The binder covers a mostly helical surface, with adjoining loops, on an excisionase-family DNA binding domain from Campylobacter. Aromatic and aliphatic side chains lie there among charged and polar ones. The binder is an antibody Fv, and all structures and binding outcomes described here are computed, with none measured in an assay.

Target sequence: MKIIKKLQKDGSFKEQTFYSVDEVAKMHSVTHTTVRLWISKGILKSIKLGKGYYMSKETILDFQKTDGLS

Starting design: VH: EVKLQESGPSLVKPSQTLSLTCSVTGDSVTRNPWSWIRQFPGNRLEYMGFVDTDGDTYYNPSLKSRISITRDTSKNQYYLDLNSVTTEDTAVYYCANSLLEYWGQGTTVTVSS VL: DIELTQSPATLSVTPGNSVSISCRASQSIAGFFGKYMLFWYQQKSHESPRLLIKYASTLASGIPSRFSGSGSGTDFTLSINSVETEDLAVYFCQQVSDDPETFGGGTKLEIK

Numbering runs sequentially along each chain, not by an antibody scheme. Binder residues are marked VH or VL, and unmarked residues belong to the target. At the start, VL CDR1 lies across His28, Trp38 and Phe63, while both chains surround Lys41. Each mutant is made from the running best, initially this design, and compared with it.

The double mutant VH Ser98→Glu, VL Tyr55→Leu looks like a step backward in predicted binding. VH Ser98, in CDR3, hydrogen-bonds to the Lys41 backbone, and VL Tyr55, in CDR2, rests on Phe63. The mutant has no reliable pose, so neither mutation can be singled out.

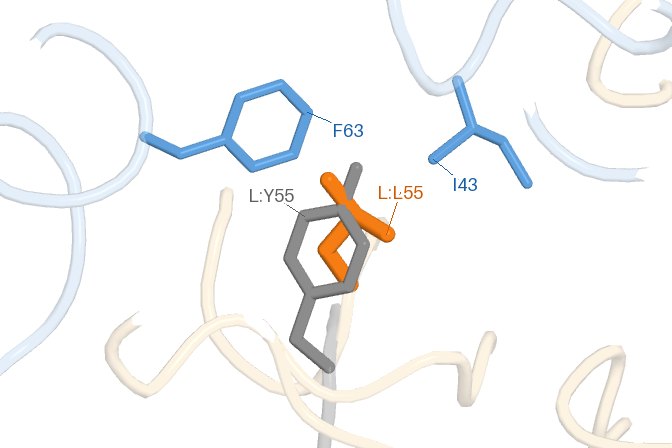
VL Tyr55→Leu near Ile43 and Phe63, with the old side chain gray, the new one orange and target residues blue. In every panel, a dashed line is a polar contact in that particular model; only those that persist from model to model count as bonds in the text.

The VH Leu99→His variant is predicted to bind about equally well. This CDR3 position gives up Ile43 and settles against Gly42 and Leu69, apparently an even trade. The leucine stays.

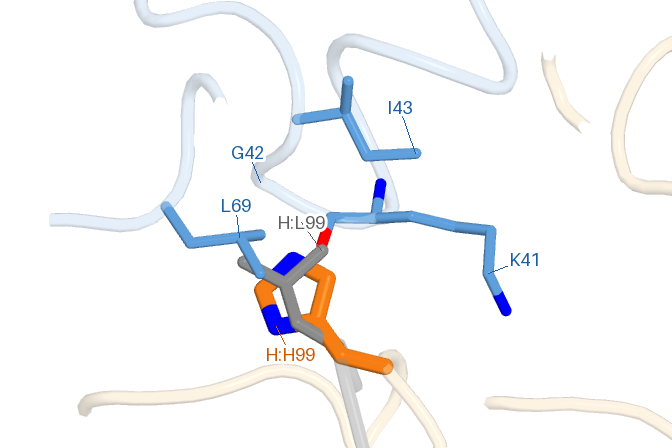
VH Leu99→His with Lys41, Gly42, Ile43 and Leu69.

VL Phe33→Gln is expected to leave the binder about as able to bind. The CDR1 phenylalanine lies against His28, Ile60 and Gln64. Glutamine keeps the last two contacts and hydrogen-bonds to His28, suggesting that an aromatic ring is dispensable here. The running best is unchanged.

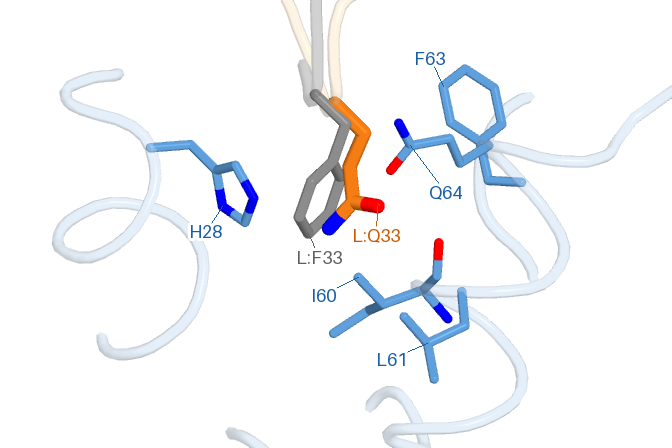
VL Phe33→Gln among His28, Ile60, Phe63 and Gln64.

The computed effect of VL Asp98→Ile on binding is neutral. The CDR3 aspartate only grazes Leu37, and isoleucine finds no lasting partner. A hydrophobic side chain offers little without a surface to cover, and it is not kept.

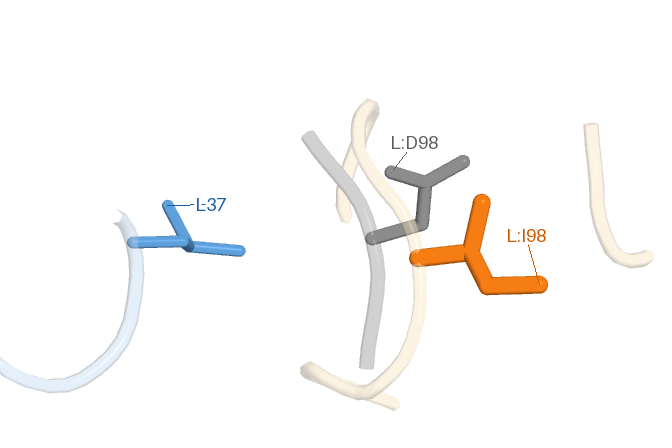
VL Asp98→Ile beside Leu37.

With VL Tyr55→Pro, predicted affinity is maintained. Proline loses the tyrosine's contact with Phe63 and merely brushes Asp67. However, VL Met37 now reaches Phe63 and VH Leu99 reaches Leu69, which may compensate. The starting design remains the running best.

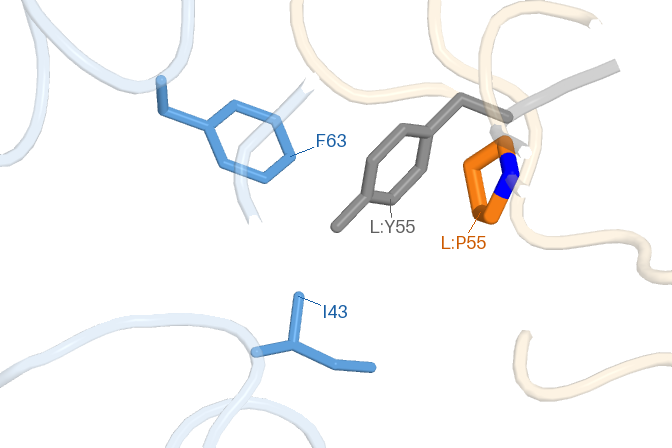
VL Tyr55→Pro near Ile43 and Phe63.

Making VH Tyr58→Arg and VL Met37→Phe together raises predicted affinity. In VL CDR1, methionine touches Trp38 and Ile43, and phenylalanine adds Phe63, plausibly filling out a hydrophobic cluster. In VH CDR2, arginine gives up the tyrosine's hydrogen bond to Ser40 and sits near the like-charged Arg36. The contacts point toward the phenylalanine, but this mutant cannot divide the credit. Both mutations enter the running best.

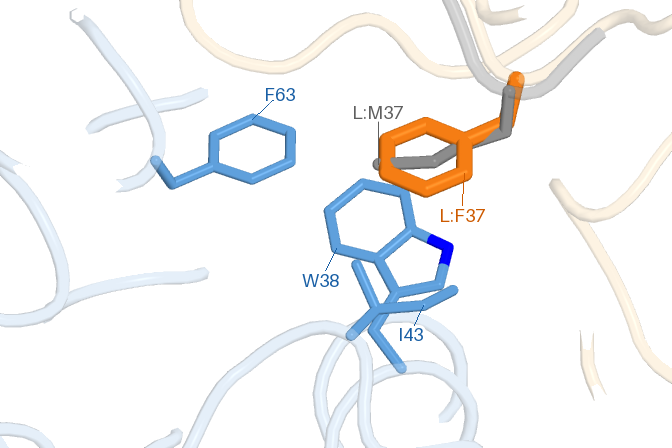
VL Met37→Phe with Trp38, Ile43 and Phe63.

The double mutant VL Ala60→His, VL Ser97→Tyr looks like a setback in the model. VL position 60, in CDR2, has no steady contact either way. In CDR3, tyrosine trades the serine's backbone hydrogen bond with Thr34 for one with Trp38 and leans on Val30 and Trp38. Meanwhile VL Ala30 loses Trp38 and VL Tyr55 loses Phe63, so the bulky ring may displace existing packing. Both mutations are dropped.

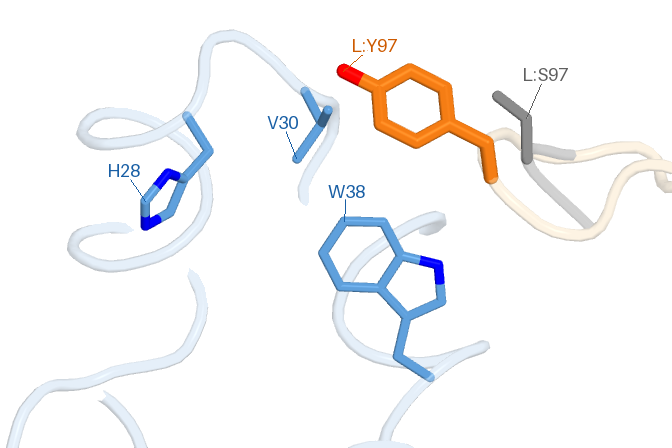
VL Ser97→Tyr with His28, Val30 and Trp38.

The variant carrying VH Phe50→Met and VH Arg58→Leu is predicted to bind worse. The CDR2 phenylalanine spans Leu37, Ser40 and Lys41, whereas methionine misses Leu37, which the new leucine scarcely reaches. VH Tyr47 also loses its hydrogen bond to Lys41. Removing the positive charge near Arg36 seems not to offset these losses, and the pair is set aside.

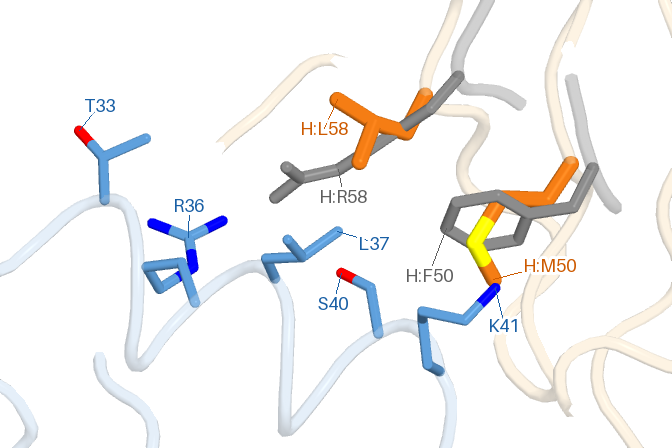
VH Phe50→Met and VH Arg58→Leu with Arg36, Leu37, Ser40 and Lys41.

VL Phe33→Asn with VL Ser61→Ile is expected to leave the binder less able to bind. Asparagine holds none of the phenylalanine's contacts with His28, Ile60 and Gln64, while VL position 61, in CDR2, stays clear of the target. Asparagine is one carbon shorter than the tolerated glutamine and may lack the reach, though the second mutation clouds that inference. Neither is kept.

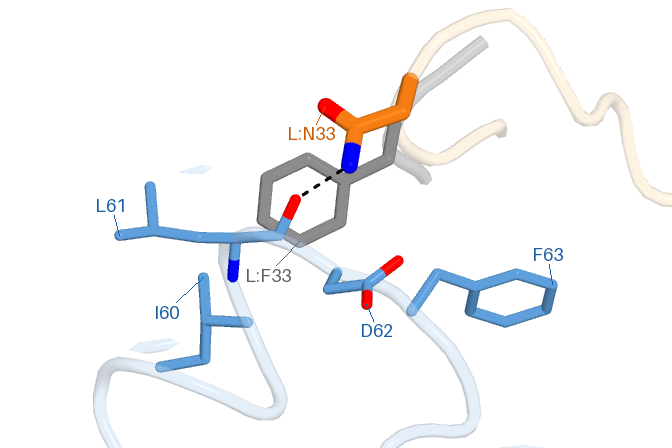
VL Phe33→Asn near Ile60, Leu61, Asp62 and Phe63, with the old binder overlaid on the new pose.

The computed effect of VL Phe37→Tyr on binding is a large reduction, and no dependable pose emerges. The only addition is a hydroxyl. Among Trp38, Ile43 and Phe63, it may find neither room nor a hydrogen-bonding partner. Phenylalanine stays.

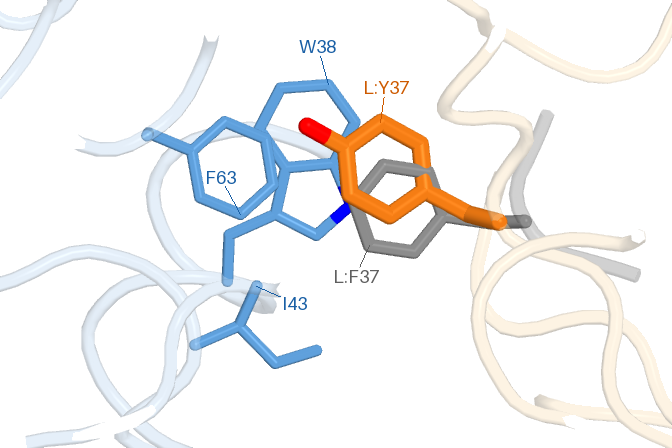
VL Phe37→Tyr with Trp38, Ile43 and Phe63.

With VH Asp52→Asn, predicted affinity holds level. Both side chains only skim Ser40, so the charge at this CDR2 position seems to matter little. The running best keeps its aspartate.

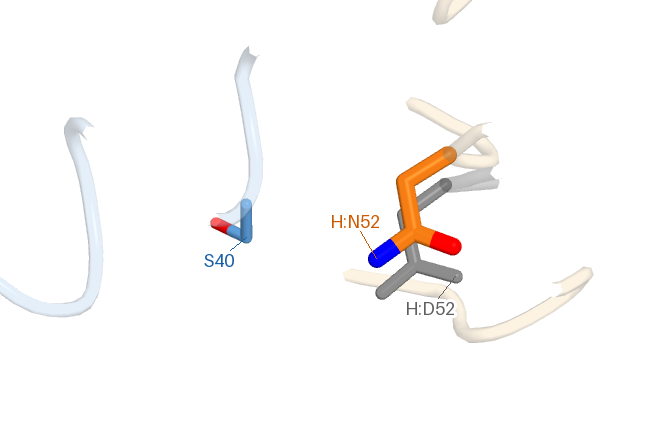
VH Asp52→Asn beside Ser40.

VL Gly31→Lys raises predicted affinity. The CDR1 glycine grazes His28, Val30 and Trp38, and lysine grazes only the first two, while VH Arg58 gains contact with Arg36. These contacts do not explain the gain, although replacing glycine can restrict a loop's flexibility. The mutation joins the running best.

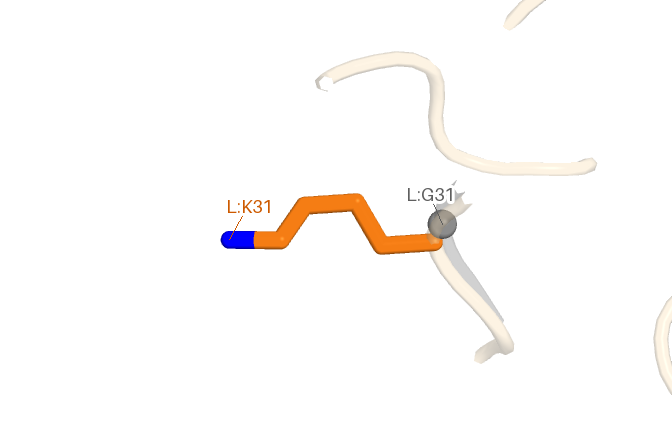
VL Gly31→Lys, with no target residue close enough to be drawn.

The VL Ser97→Asp mutant looks like a step backward in predicted binding. The backbone hydrogen bond to Thr34 survives, so the contacts give no clear cause. One possibility is that a charged group is costly to shield from water here. Serine is retained.

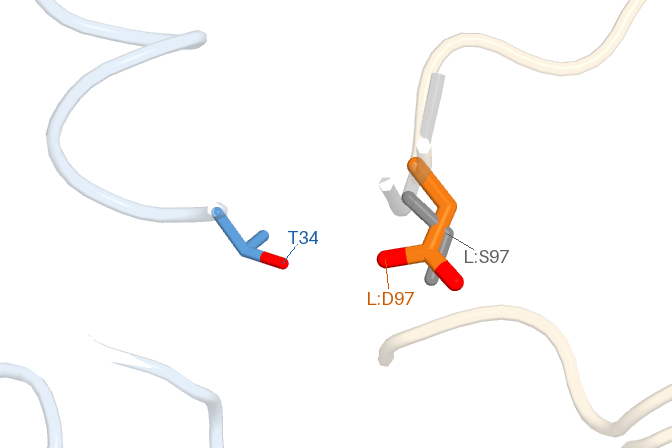
VL Ser97→Asp beside Thr34.

The VL Phe37→Met variant, which restores the starting residue, is predicted to bind worse. Methionine holds Trp38 but lets go of Ile43 and Phe63, and hydrogen bonds to Thr34 and Arg36 disappear elsewhere. This single reversal isolates one half of the earlier pair and shows that phenylalanine contributes in its own right. It stays.

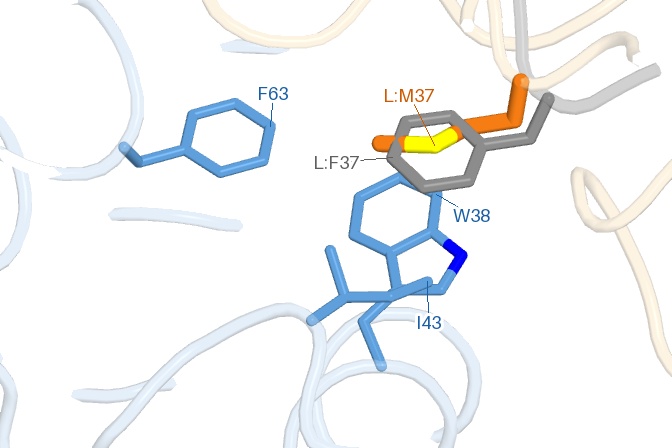
VL Phe37→Met with Trp38, Ile43 and Phe63.

VL Asp98→Asn is expected to leave binding much as it is. Aspartate lightly touches Thr33, Thr34 and Leu37, and asparagine the last two. As with isoleucine, this peripheral position seems indifferent, and the running best stands.

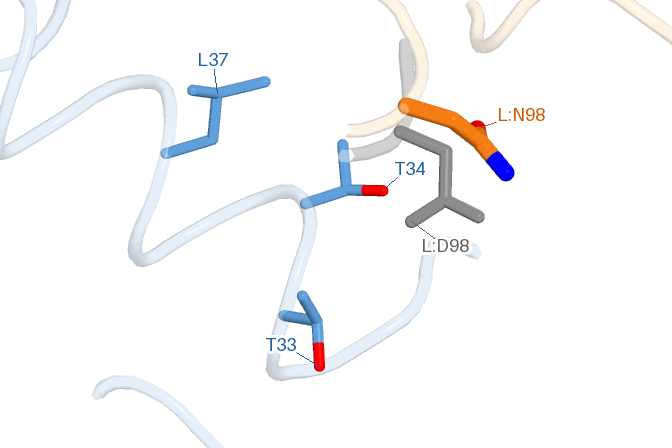
VL Asp98→Asn near Thr33, Thr34 and Leu37.

The computed effect of VL Phe33→Leu on binding is an improvement. Leucine keeps His28 and Ile60 and exchanges Gln64 for Phe63. Its neighbor VL Phe32 gains Ile60 while losing Val24, and across the interface VH Asn32 bonds to Ser70 and VH Glu101 meets Leu69. A compact, branched side chain may let the loop sit more snugly on the hydrophobic patch. This becomes the running best.

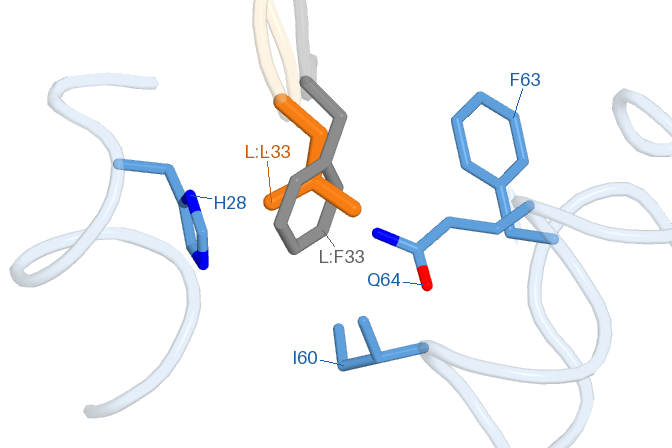
VL Phe33→Leu among His28, Ile60, Phe63 and Gln64.

With VL Lys35→Gln, predicted affinity falls sharply. In the running best, this CDR1 lysine lies along Phe63 and forms a salt bridge with Asp67. Neutral glutamine still touches Asp67 but loses both the bridge and Phe63, and VH contacts with Leu69 and Ser70 vanish. The charge pair probably helps hold the target's C-terminal loop, and lysine is retained.

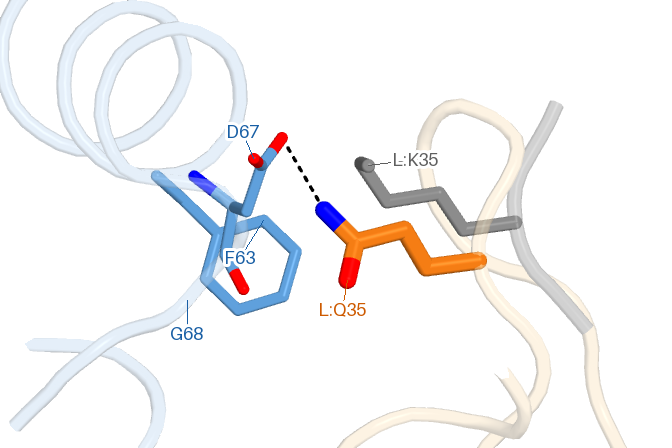
VL Lys35→Gln with Phe63, Asp67 and Gly68.

VL Tyr55→Lys greatly lowers predicted affinity. Tyrosine now rests on Phe63 and Asp67 and hydrogen-bonds to the Asp67 backbone. Lysine keeps only Phe63, forms no salt bridge, and VH contacts with Leu69 and Ser70 weaken. Proline was tolerated before the tyrosine engaged Asp67, so the loss may reflect that newer role, or the cost of another positive charge near VL Lys35 and VL Lys54. Tyrosine stays.

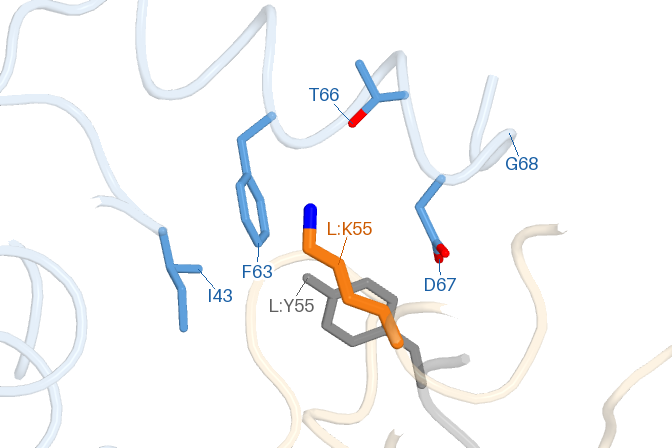
VL Tyr55→Lys with Ile43, Phe63, Thr66 and Asp67.

The best design overall carries VH Tyr58→Arg, VL Gly31→Lys, VL Phe33→Leu and VL Met37→Phe. It is predicted to bind far better than the starting design, with moderate confidence in the modelled interface.

Final design: VH: EVKLQESGPSLVKPSQTLSLTCSVTGDSVTRNPWSWIRQFPGNRLEYMGFVDTDGDTRYNPSLKSRISITRDTSKNQYYLDLNSVTTEDTAVYYCANSLLEYWGQGTTVTVSS VL: DIELTQSPATLSVTPGNSVSISCRASQSIAKFLGKYFLFWYQQKSHESPRLLIKYASTLASGIPSRFSGSGSGTDFTLSINSVETEDLAVYFCQQVSDDPETFGGGTKLEIK

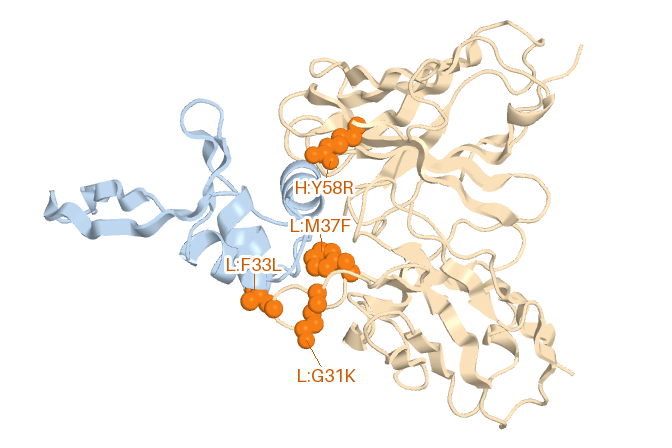
The final complex, with the target pale blue, the binder pale orange and side chains that differ from the start shown as orange spheres.

The predictions favor close hydrophobic packing by VL CDR1 over Trp38, Ile43, Ile60 and Phe63. VL position 37 does best with phenylalanine, ahead of methionine and far ahead of tyrosine. VL position 33 does best with leucine, and VL Phe32 spans the same patch, though it is never varied. Around Asp67, the predictions favor lysine at VL position 35 for the salt bridge and tyrosine at VL position 55 for packing and a backbone hydrogen bond.

The rest of the modelled interface centers on Lys41, held by VH Tyr47, VH Phe50, VH Ser98 and a salt bridge from VL Glu101. VH Arg58 ends up hydrogen-bonded to Ser40 and the Arg36 backbone, but its own contribution is never isolated. Lysine is favored over glycine at VL position 31 for unclear reasons, and a small, neutral serine appears to suit VL position 97. The substitutions tried at VH positions 52 and 99 and VL position 98 make little difference. The predictions argue chiefly against putting a hydroxyl into the hydrophobic cluster, removing the lysine that pairs with Asp67, or replacing the nearby tyrosine with another positive charge.